The starting design is a minibinder of 71 residues with three helices: NRAFEILEALADYLEAMAGGDEEAKIYVNHYRSVLKEARESDMEEEDRKGLLEQVLSHMKNLLDYLERKNQ

Its target is the GRAM domain of sterol 3-beta-glucosyltransferase from Glomerella lagenarium: RFRAHFALPETEKLQATYFGHILRVLPLYGKIYISDKSFCFRSLLPGTRTKLILPLKDIENVDKEKGFRFGYSGLVVVIRGHEEIFFEFGQAEVRDDCAVTLLQ

The predicted pose of the binder on its target:
Amino acid sequence: RFRAHFALPETEKLQATYFGHILRVLPLYGKIYISDKSFCFRSLLPGTRTKLILPLKDIENVDKEKGFRFGYSGLVVVIRGHEEIFFEFGQAEVRDDCAVTLLQ
Amino acid sequence: NRAFEILEALADYLEAMAGGDEEAKIYVNHYRSVLKEARESDMEEEDRKGLLEQVLSHMKNLLDYLERKNQ
């Protein structure tokens, strides 16, 4: 299932999954998958078919931040080339666990 | 189905509490749209449950915000 969603090699090993959203104009709800080589996100809503595949080597930094609104817990993924993607989680514990997994 | 009815009732309550707060109403409408799509979509039950838990968490946060604003 993980490999089917992202067309990744069978040699990549899934390490963890997290439910979270990308902050845009409105929350884009999805599921985060972290393997030994990739950070992946897919939207759970069929009408928004968003998928992201980020090689871990391209992630420059990960910063914990207060979410944009309403008390969410934010995680900023800084990509080589200075792009940033803002992920938010309903619970700080989920955000923190995701960050730990990603920095391992 | 009972989870959807509960969350939709919470959305009705949040809309009433939002009053003239147009930004909050935009979020409530978003939650309703997500709930409708989640109800009608062919997705794995684990993913559906996770999606609904995300929406519920966001609705609770909005409720806390509106309660503080309206006190």
């Amino acid at each position: 299932r993980f490999r089917a969603h992202f067309a990744l090699p069978e040699t990549e090993k899934l390490q963890a999954t997290y439910f979270g959203h990308i902050l845009r104009v409105l929350p884009l709800y999805g599921k985060i998958y972290i393997s030994d080589k990739s950070f992946c996100f897919r939207s759970l809503l069929p009408g928004t078919r968003t998928k992201l595949i980020l090689p871990l080597k391209d992630i420059e930094n990960v910063d914990k931040e207060k979410g944009f609104r309403f008390g969410y817990s934010g995680l900023v993924v800084v990509i080589r080339g200075h792009e940033e993607i803002f992920f938010e989680f309903g619970q700080a514990e989920v955000r923190d666990d995701c960050a730990v997994t990603l920095l391992q | 189905n009972r989870a959807f009815e509960i969350l939709e009732a919470l959305a009705d309550y949040l809309e009433a509490m939002a009053g003239g707060d147009e930004e909050a109403k935009i979020y409530v409408n978003h939650y309703r749209s997500v709930l409708k799509e989640a109800r009608e979509s062919d997705m794995e039950e684990e993913d559906r449950k996770g999606l609904l838990e995300q929406v519920l968490s966001h609705m609770k946060n909005l409720l806390d915000y509106l309660e503080r604003k309206n006190q």

Helices 2 and 3 form the binding face. In the middle, binder V34, L51, Q54, V55 and H58 surround target Y29. At one end, binder E46 and D47 form salt bridges with target K31, and D47 also pairs with target R42. At the other, binder E23, Y27, N61, L62 and Y65 meet the target loop carrying R69, F70 and Y72.

All structures and binding changes here are computed predictions, not laboratory measurements. Each round makes one or more swaps in the reference, the best binder so far.

What does Q54M/N61K do on helix 3? It is expected to enhance affinity slightly, and it becomes the reference. Binder M54 still lies against target F19, G20 and Y29, but gives up glutamine's hydrogen bonds to the target backbone. Binder K61 also loses a backbone bond, while staying on target F70 and Y72 and reaching G90. Methionine may suit its aromatic surroundings, though either swap could supply the gain.

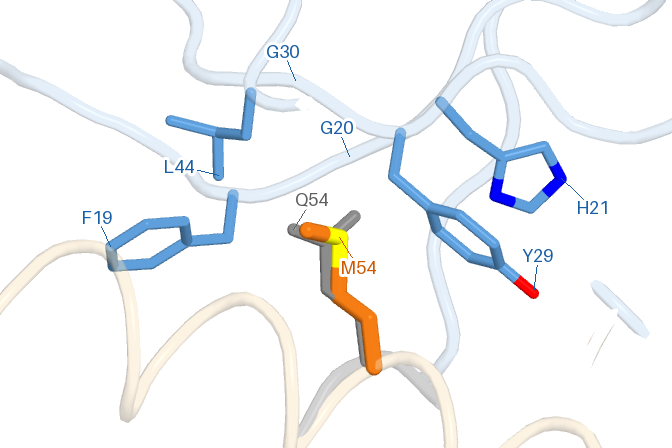
Q54M beside target F19, G20 and Y29, with the old side chain gray, the new one orange and target residues blue. In every panel, a dashed line is a polar contact in that particular model; the text follows the consensus of the predictions, so the two can differ.

How does V34L/D47Y, spanning helices 2 and 3, fare? The pair is expected to reduce affinity sharply and is dropped. In the reference, V34 touches target Y29 and L45, and D47 pairs with target K31 and R42. Losing that negative charge or crowding position 34 could be costly, but the variant cannot be placed reliably on the target, so its contacts are unknown.

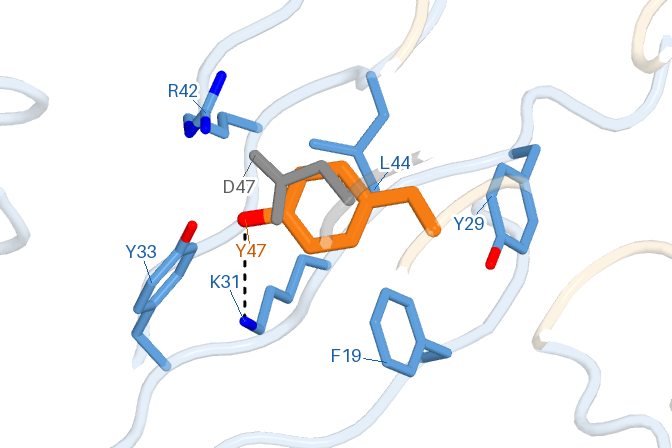
D47Y with target K31, R42 and L44.

What happens with L62K on helix 3? Predicted affinity is about the same, so the reference stays. The leucine rests on target F70, whereas the lysine finds no lasting partner. Binder Y27 and K61 also leave F70, and binder E23 loses its salt bridge to target R69. New hydrogen bonds from Y27 to target R69 and the V25 backbone may compensate.

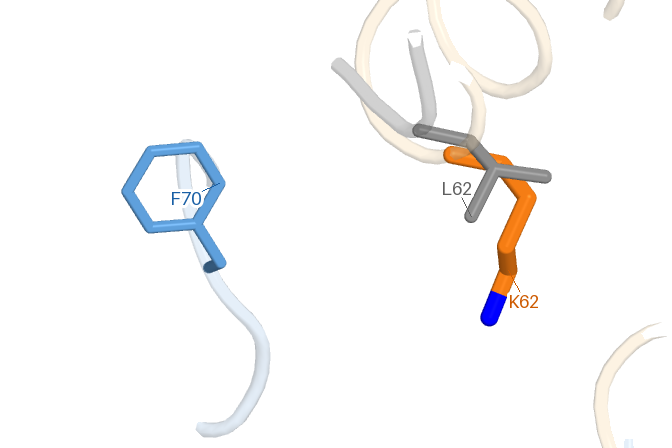
L62K beside target F70.

And E44I, in the loop between helices 2 and 3? This swap is expected to reduce affinity and is not kept. Both side chains only graze target R1, and the variant even gains contacts elsewhere, including a salt bridge from binder E46 to R1. The contacts do not explain the loss.

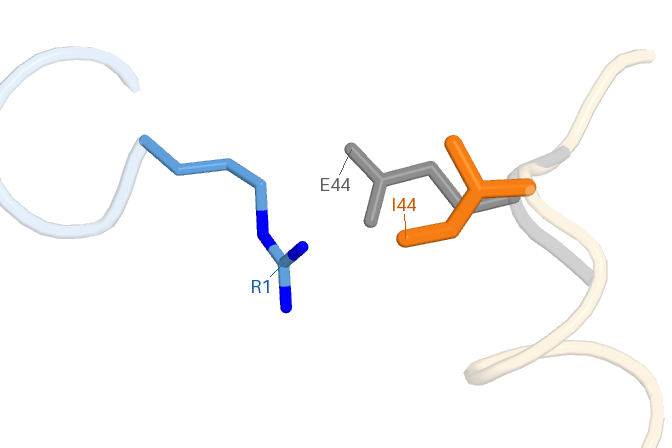
E44I near target R1.

What comes of the neighbouring swaps S57D/H58G on helix 3? They are expected to enhance affinity greatly, and both enter the reference. Where serine only brushed target G90, binder D57 settles against it and hydrogen bonds to target Q91. Binder G58 gives up histidine's bonds to target H21, Y29 and Y72, while binder K61 gains contact with target G71. Removing a bulky ring may let the helix seat more comfortably, but this round does not separate the two swaps.

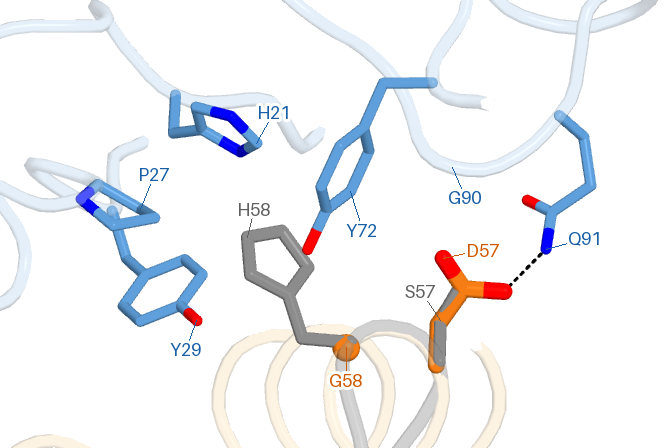
S57D/H58G with target H21, Y29, Y72, G90 and Q91.

How does the design respond to I26R on helix 2? A slight enhancement in affinity is expected, and the swap is carried forward. Isoleucine sits against target L26, which the arginine hardly reaches. A charged side chain may be more comfortable at this edge, but no new contact accounts for the gain.

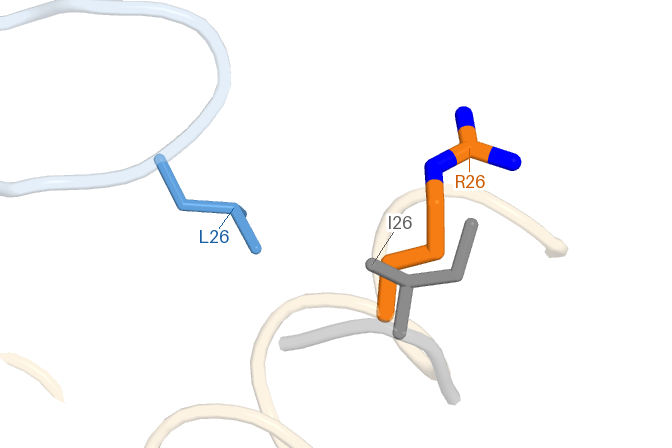
Binder I26R beside target L26.

What follows from Y13K/S41A/G58D? The combination is expected to reduce affinity greatly and is discarded. Binder position 13, on helix 1, has no stable target contact before or after, and loop residue A41 keeps serine's contact with target P46. Binder D58 hydrogen bonds to target Y29 and Y72 and pairs with R69, while binder E23 loses R69 and binder Y27 loses target F70. The aspartate may compete for the arginine and disturb that loop, though the other swaps could contribute.

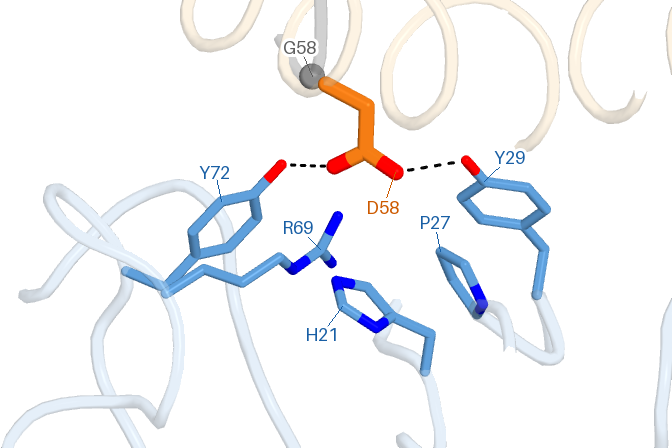
G58D among target Y29, R69 and Y72.

Where does H30T/D57L lead? A large reduction in affinity is expected, so the reference holds. On helix 2, H30 leans on target L26 and hydrogen bonds to the P27 backbone, and the shorter threonine scarcely reaches either. Binder L57 touches target G90 and Q91 but cannot make aspartate's hydrogen bond. Either lost bond may matter, and new ones from binder Y31 and K61 apparently do not compensate.

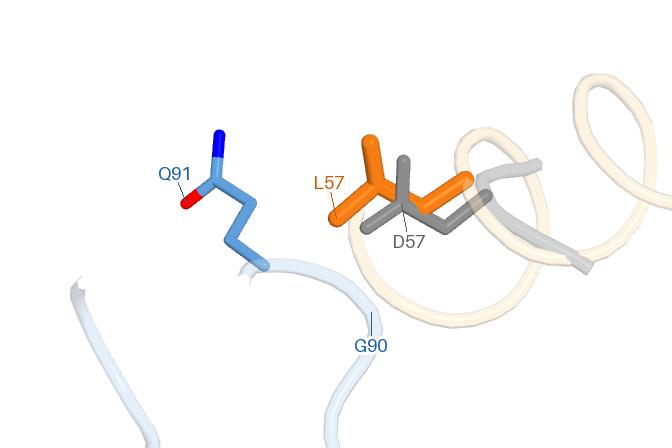
D57L beside target G90 and Q91.

What about S41I/Y65L? Affinity is expected to stay much the same, and neither swap is kept. Binder I41 meets target P46 as serine did. Near the end of helix 3, L65 loses tyrosine's hydrogen bond to target R69 but still covers F70, suggesting that this bond is dispensable.

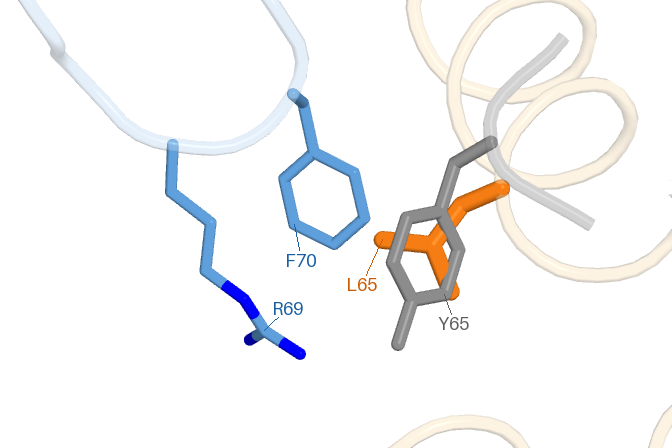
Y65L with target R69 and F70.

What is the effect of D47Y/G50M, early in helix 3? It is expected to reduce affinity and is set aside. The binder sits differently: its Y47 bonds to the backbone of target P27 and touches L28 and L45, while its M50 meets target L28, Y29 and L45. The salt bridges from position 47 to target K31 and R42 are gone. Both rounds containing D47Y disturb the placement, which suggests that aspartate anchors it, although neither tests the swap alone.

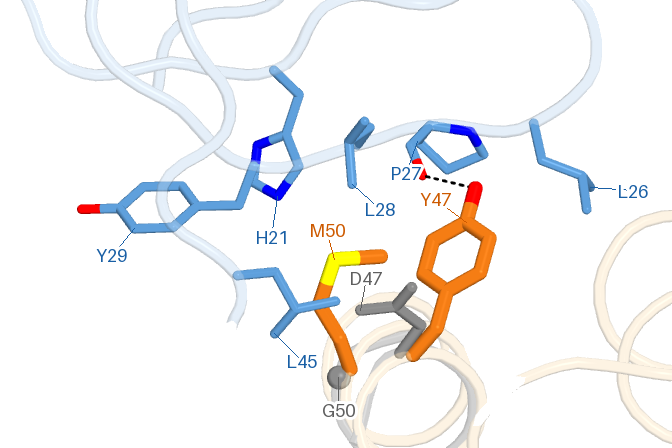
D47Y/G50M near target P27, L28, Y29 and L45, with the old binder laid onto the new pose.

How does V34I/M43T/L62F compare with the reference? It is level in predicted affinity and is not adopted. Binder I34 retains target Y29 and L45, and binder F62 retains target F70, so both sites seem to accept a larger nonpolar group. In the binder's loop, T43 loses only methionine's faint contact with target L44 and P46.

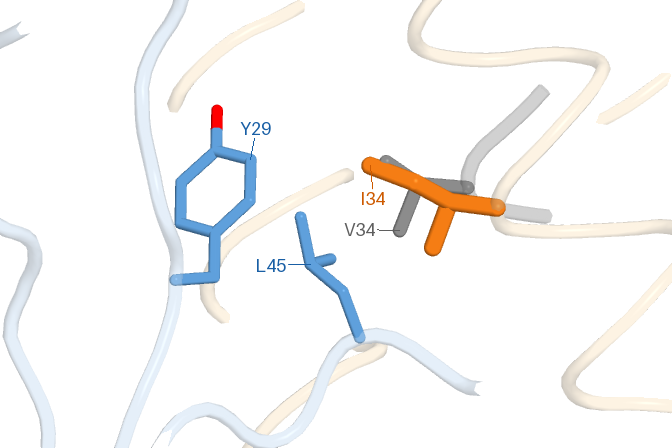
V34I against target Y29 and L45.

What does V55I/Y65E bring to helix 3? Little change in affinity is expected, and the reference stands. Binder I55 presses more fully on target Y29, and binder E65 replaces a hydrogen bond to target R69 with a salt bridge while still touching F70. These gains may be offset as binder D57 loses its bond to target Q91 and binder K61 loses packing against target G71 and G90.

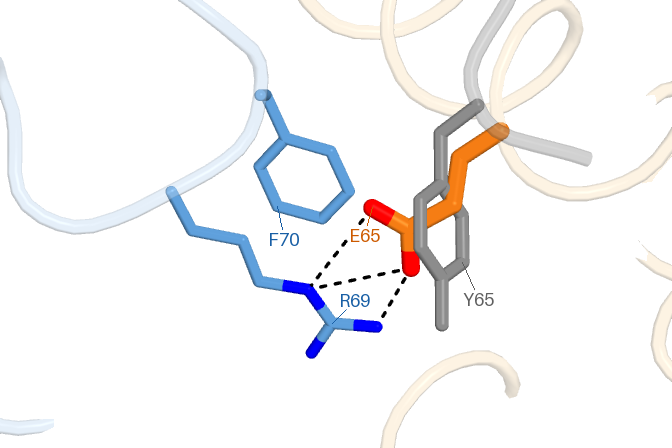
Y65E beside target R69 and F70.

How does Y27M/E46Y turn out? These swaps are expected to reduce affinity and are dropped. The ring of binder Y27 spans target L26, P27 and F70, whereas methionine holds only P27. Binder Y46 finds target F19 but forfeits glutamate's salt bridge to target K31. The loss could reflect less aromatic coverage, the missing charge, or both.

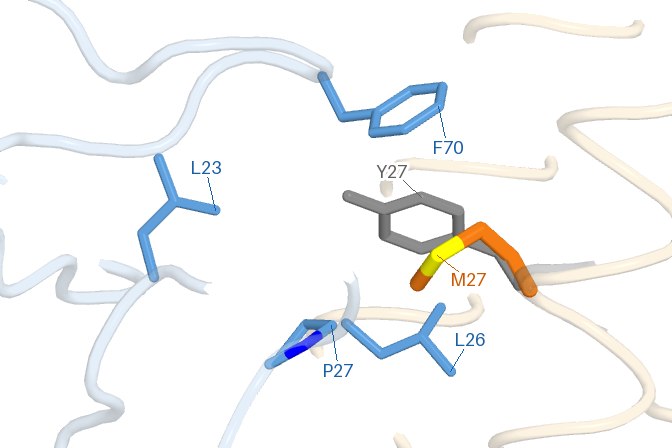
Binder Y27M with target L26, P27 and F70.

What happens when helix 3 carries V55Y/Y65W? Affinity is expected to fall steeply, leaving the reference in place. Valine lightly touches target Y29, but binder Y55 has no consistent target contact. Binder W65 lies on target R69 and F70 without tyrosine's hydrogen bond. A large ring at 55 may disrupt the binder's own packing, though the contacts alone do not explain so large a drop.

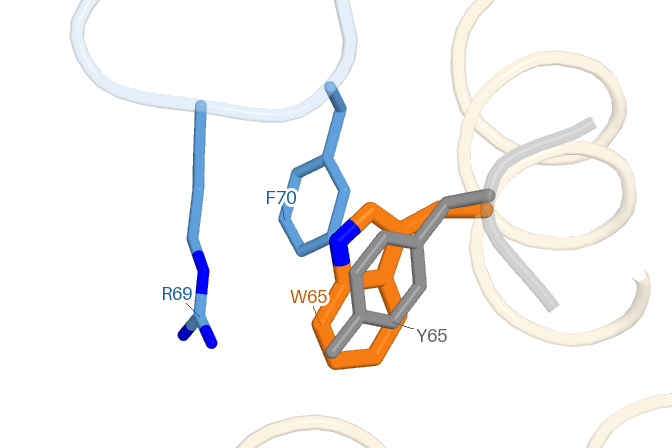
Y65W next to target R69 and F70.

And Y27W/K61M? Predicted affinity is essentially unchanged, so the pair is not retained. Binder W27 keeps target P27 and F70 but loses L26. Binder M61 covers target F70, G71, Y72 and G90 just as lysine does, without the bond to the G90 backbone. Lysine's long carbon chain may therefore matter more here than its charge.

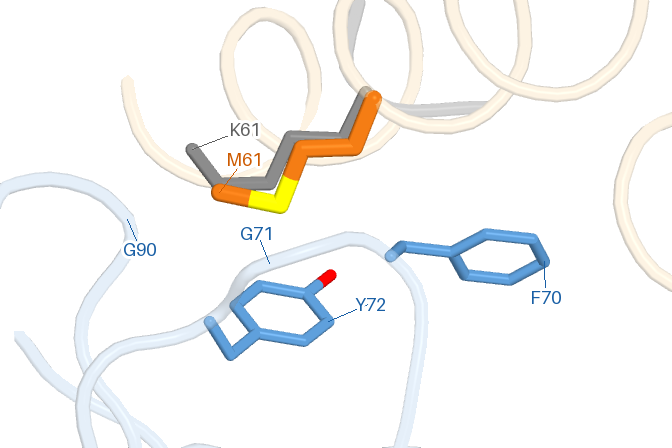
K61M among target F70, G71, Y72 and G90.

What results from G58D/D64A on helix 3? It is expected to reduce affinity and is rejected. Binder position 64 has no regular target partner in either form. Binder D58 again bonds to target Y29 and Y72 and pairs with R69, and again binder E23 and Y27 lose their holds on R69 and F70, respectively. Seeing this with different companion swaps strengthens the inference that aspartate at 58 displaces more useful interactions than it adds.

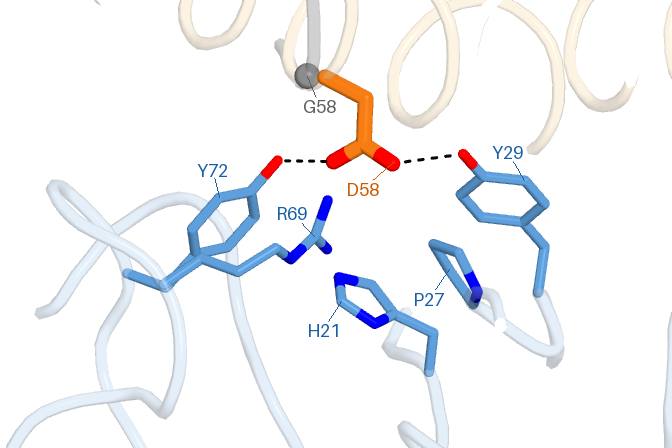
G58D with target Y29, R69 and Y72.

What does L10F do on helix 1? Affinity is expected to hold steady, and the reference is unchanged. Neither side chain engages the target. Binder Y65 gains some packing against target R69, with no evident benefit.

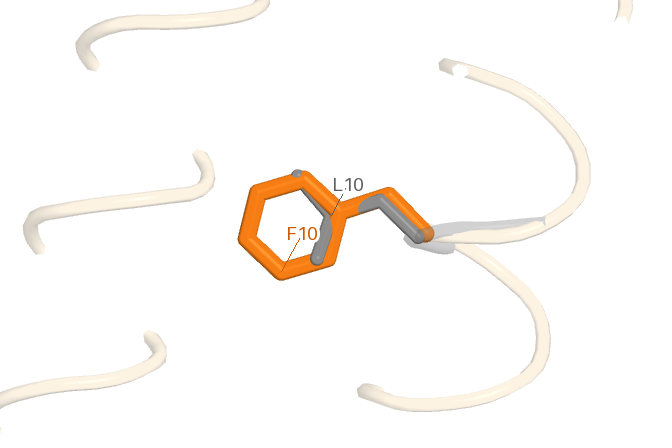
L10F, with no target residue close enough to be drawn.

How does L10F/E40A/E53Q, one swap in each helix, fare? It is expected to enhance affinity slightly and becomes the reference. Binder F10 and A40 stay clear of the target, binder Q53 just brushes target Q91, and binder K61 adds a hydrogen bond to the backbone of target G71. Since L10F alone is neutral, removing one or both glutamates may help, perhaps indirectly.

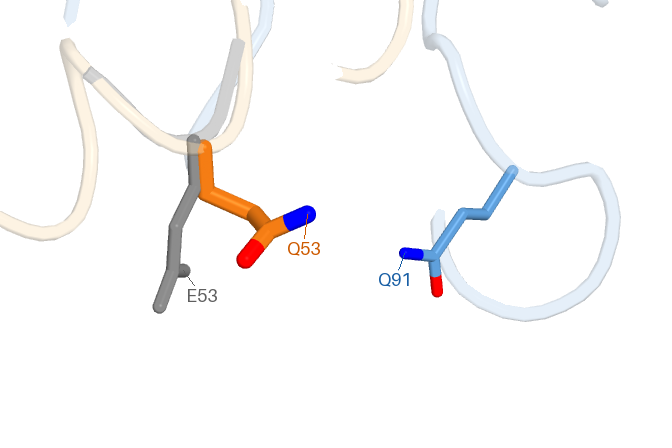
E53Q near target Q91.

What changes with D57T on helix 3? Predicted affinity barely moves, so aspartate stays. Threonine trades the hydrogen bond to target Q91 for packing against target G90. That bond appears optional, at least when another small polar residue fills the position.

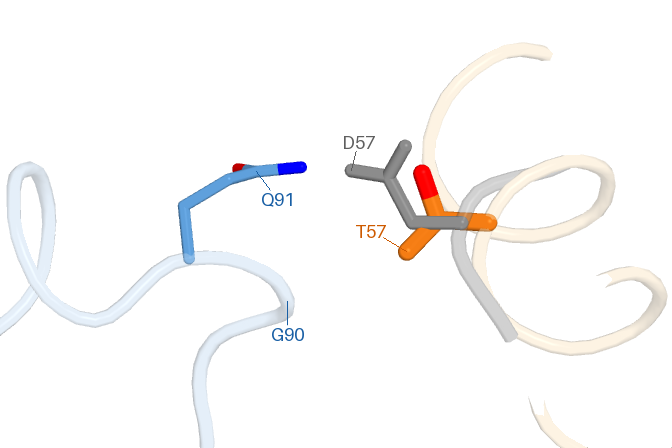
D57T beside target G90 and Q91.

The best design overall carries L10F/I26R/E40A/E53Q/Q54M/S57D/H58G/N61K, which together are expected to enhance affinity greatly over the start, with a confidently modelled interface. Its sequence is: NRAFEILEAFADYLEAMAGGDEEAKRYVNHYRSVLKEARASDMEEEDRKGLLQMVLDGMKKLLDYLERKNQ

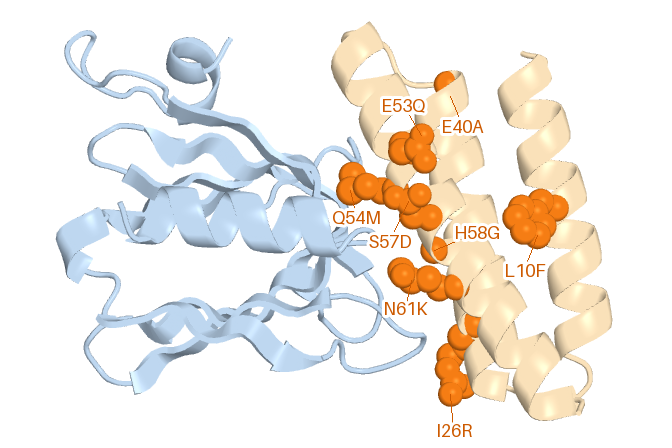
The whole final complex, with the target pale blue, the binder pale orange and side chains that differ from the start as orange spheres.

Against this target, the predictions favor a nonpolar centre flanked by charge pairs. Binder V34, L51, M54 and V55 cover target Y29 and its neighbours F19, L44 and L45, with isoleucine tolerated at 34 and 55. Acidic side chains at binder 46 and 47 meet target K31 and R42, and binder E23 holds target R69. Helix 2 appears best served by an aromatic ring at 27, bridging target P27 and F70, and histidine at 30, bonding to the target backbone.

Along helix 3, the largest predicted gain comes with aspartate at 57 beside glycine at 58, and threonine also serves at 57. A long lysine or methionine at 61 fits the target's F70 to Y72 loop, while binder positions 62 and 65 accept varied chemistry.

The predictions disfavor isoleucine at binder 44. They also argue against aspartate at 58, tyrosine at 47, and the pairs H30T/D57L, Y27M/E46Y and V55Y/Y65W, though that evidence comes from combined swaps. Keeping the existing salt bridges and aromatic contacts, and leaving room at 58, appears to count for more than adding hydrogen bonds.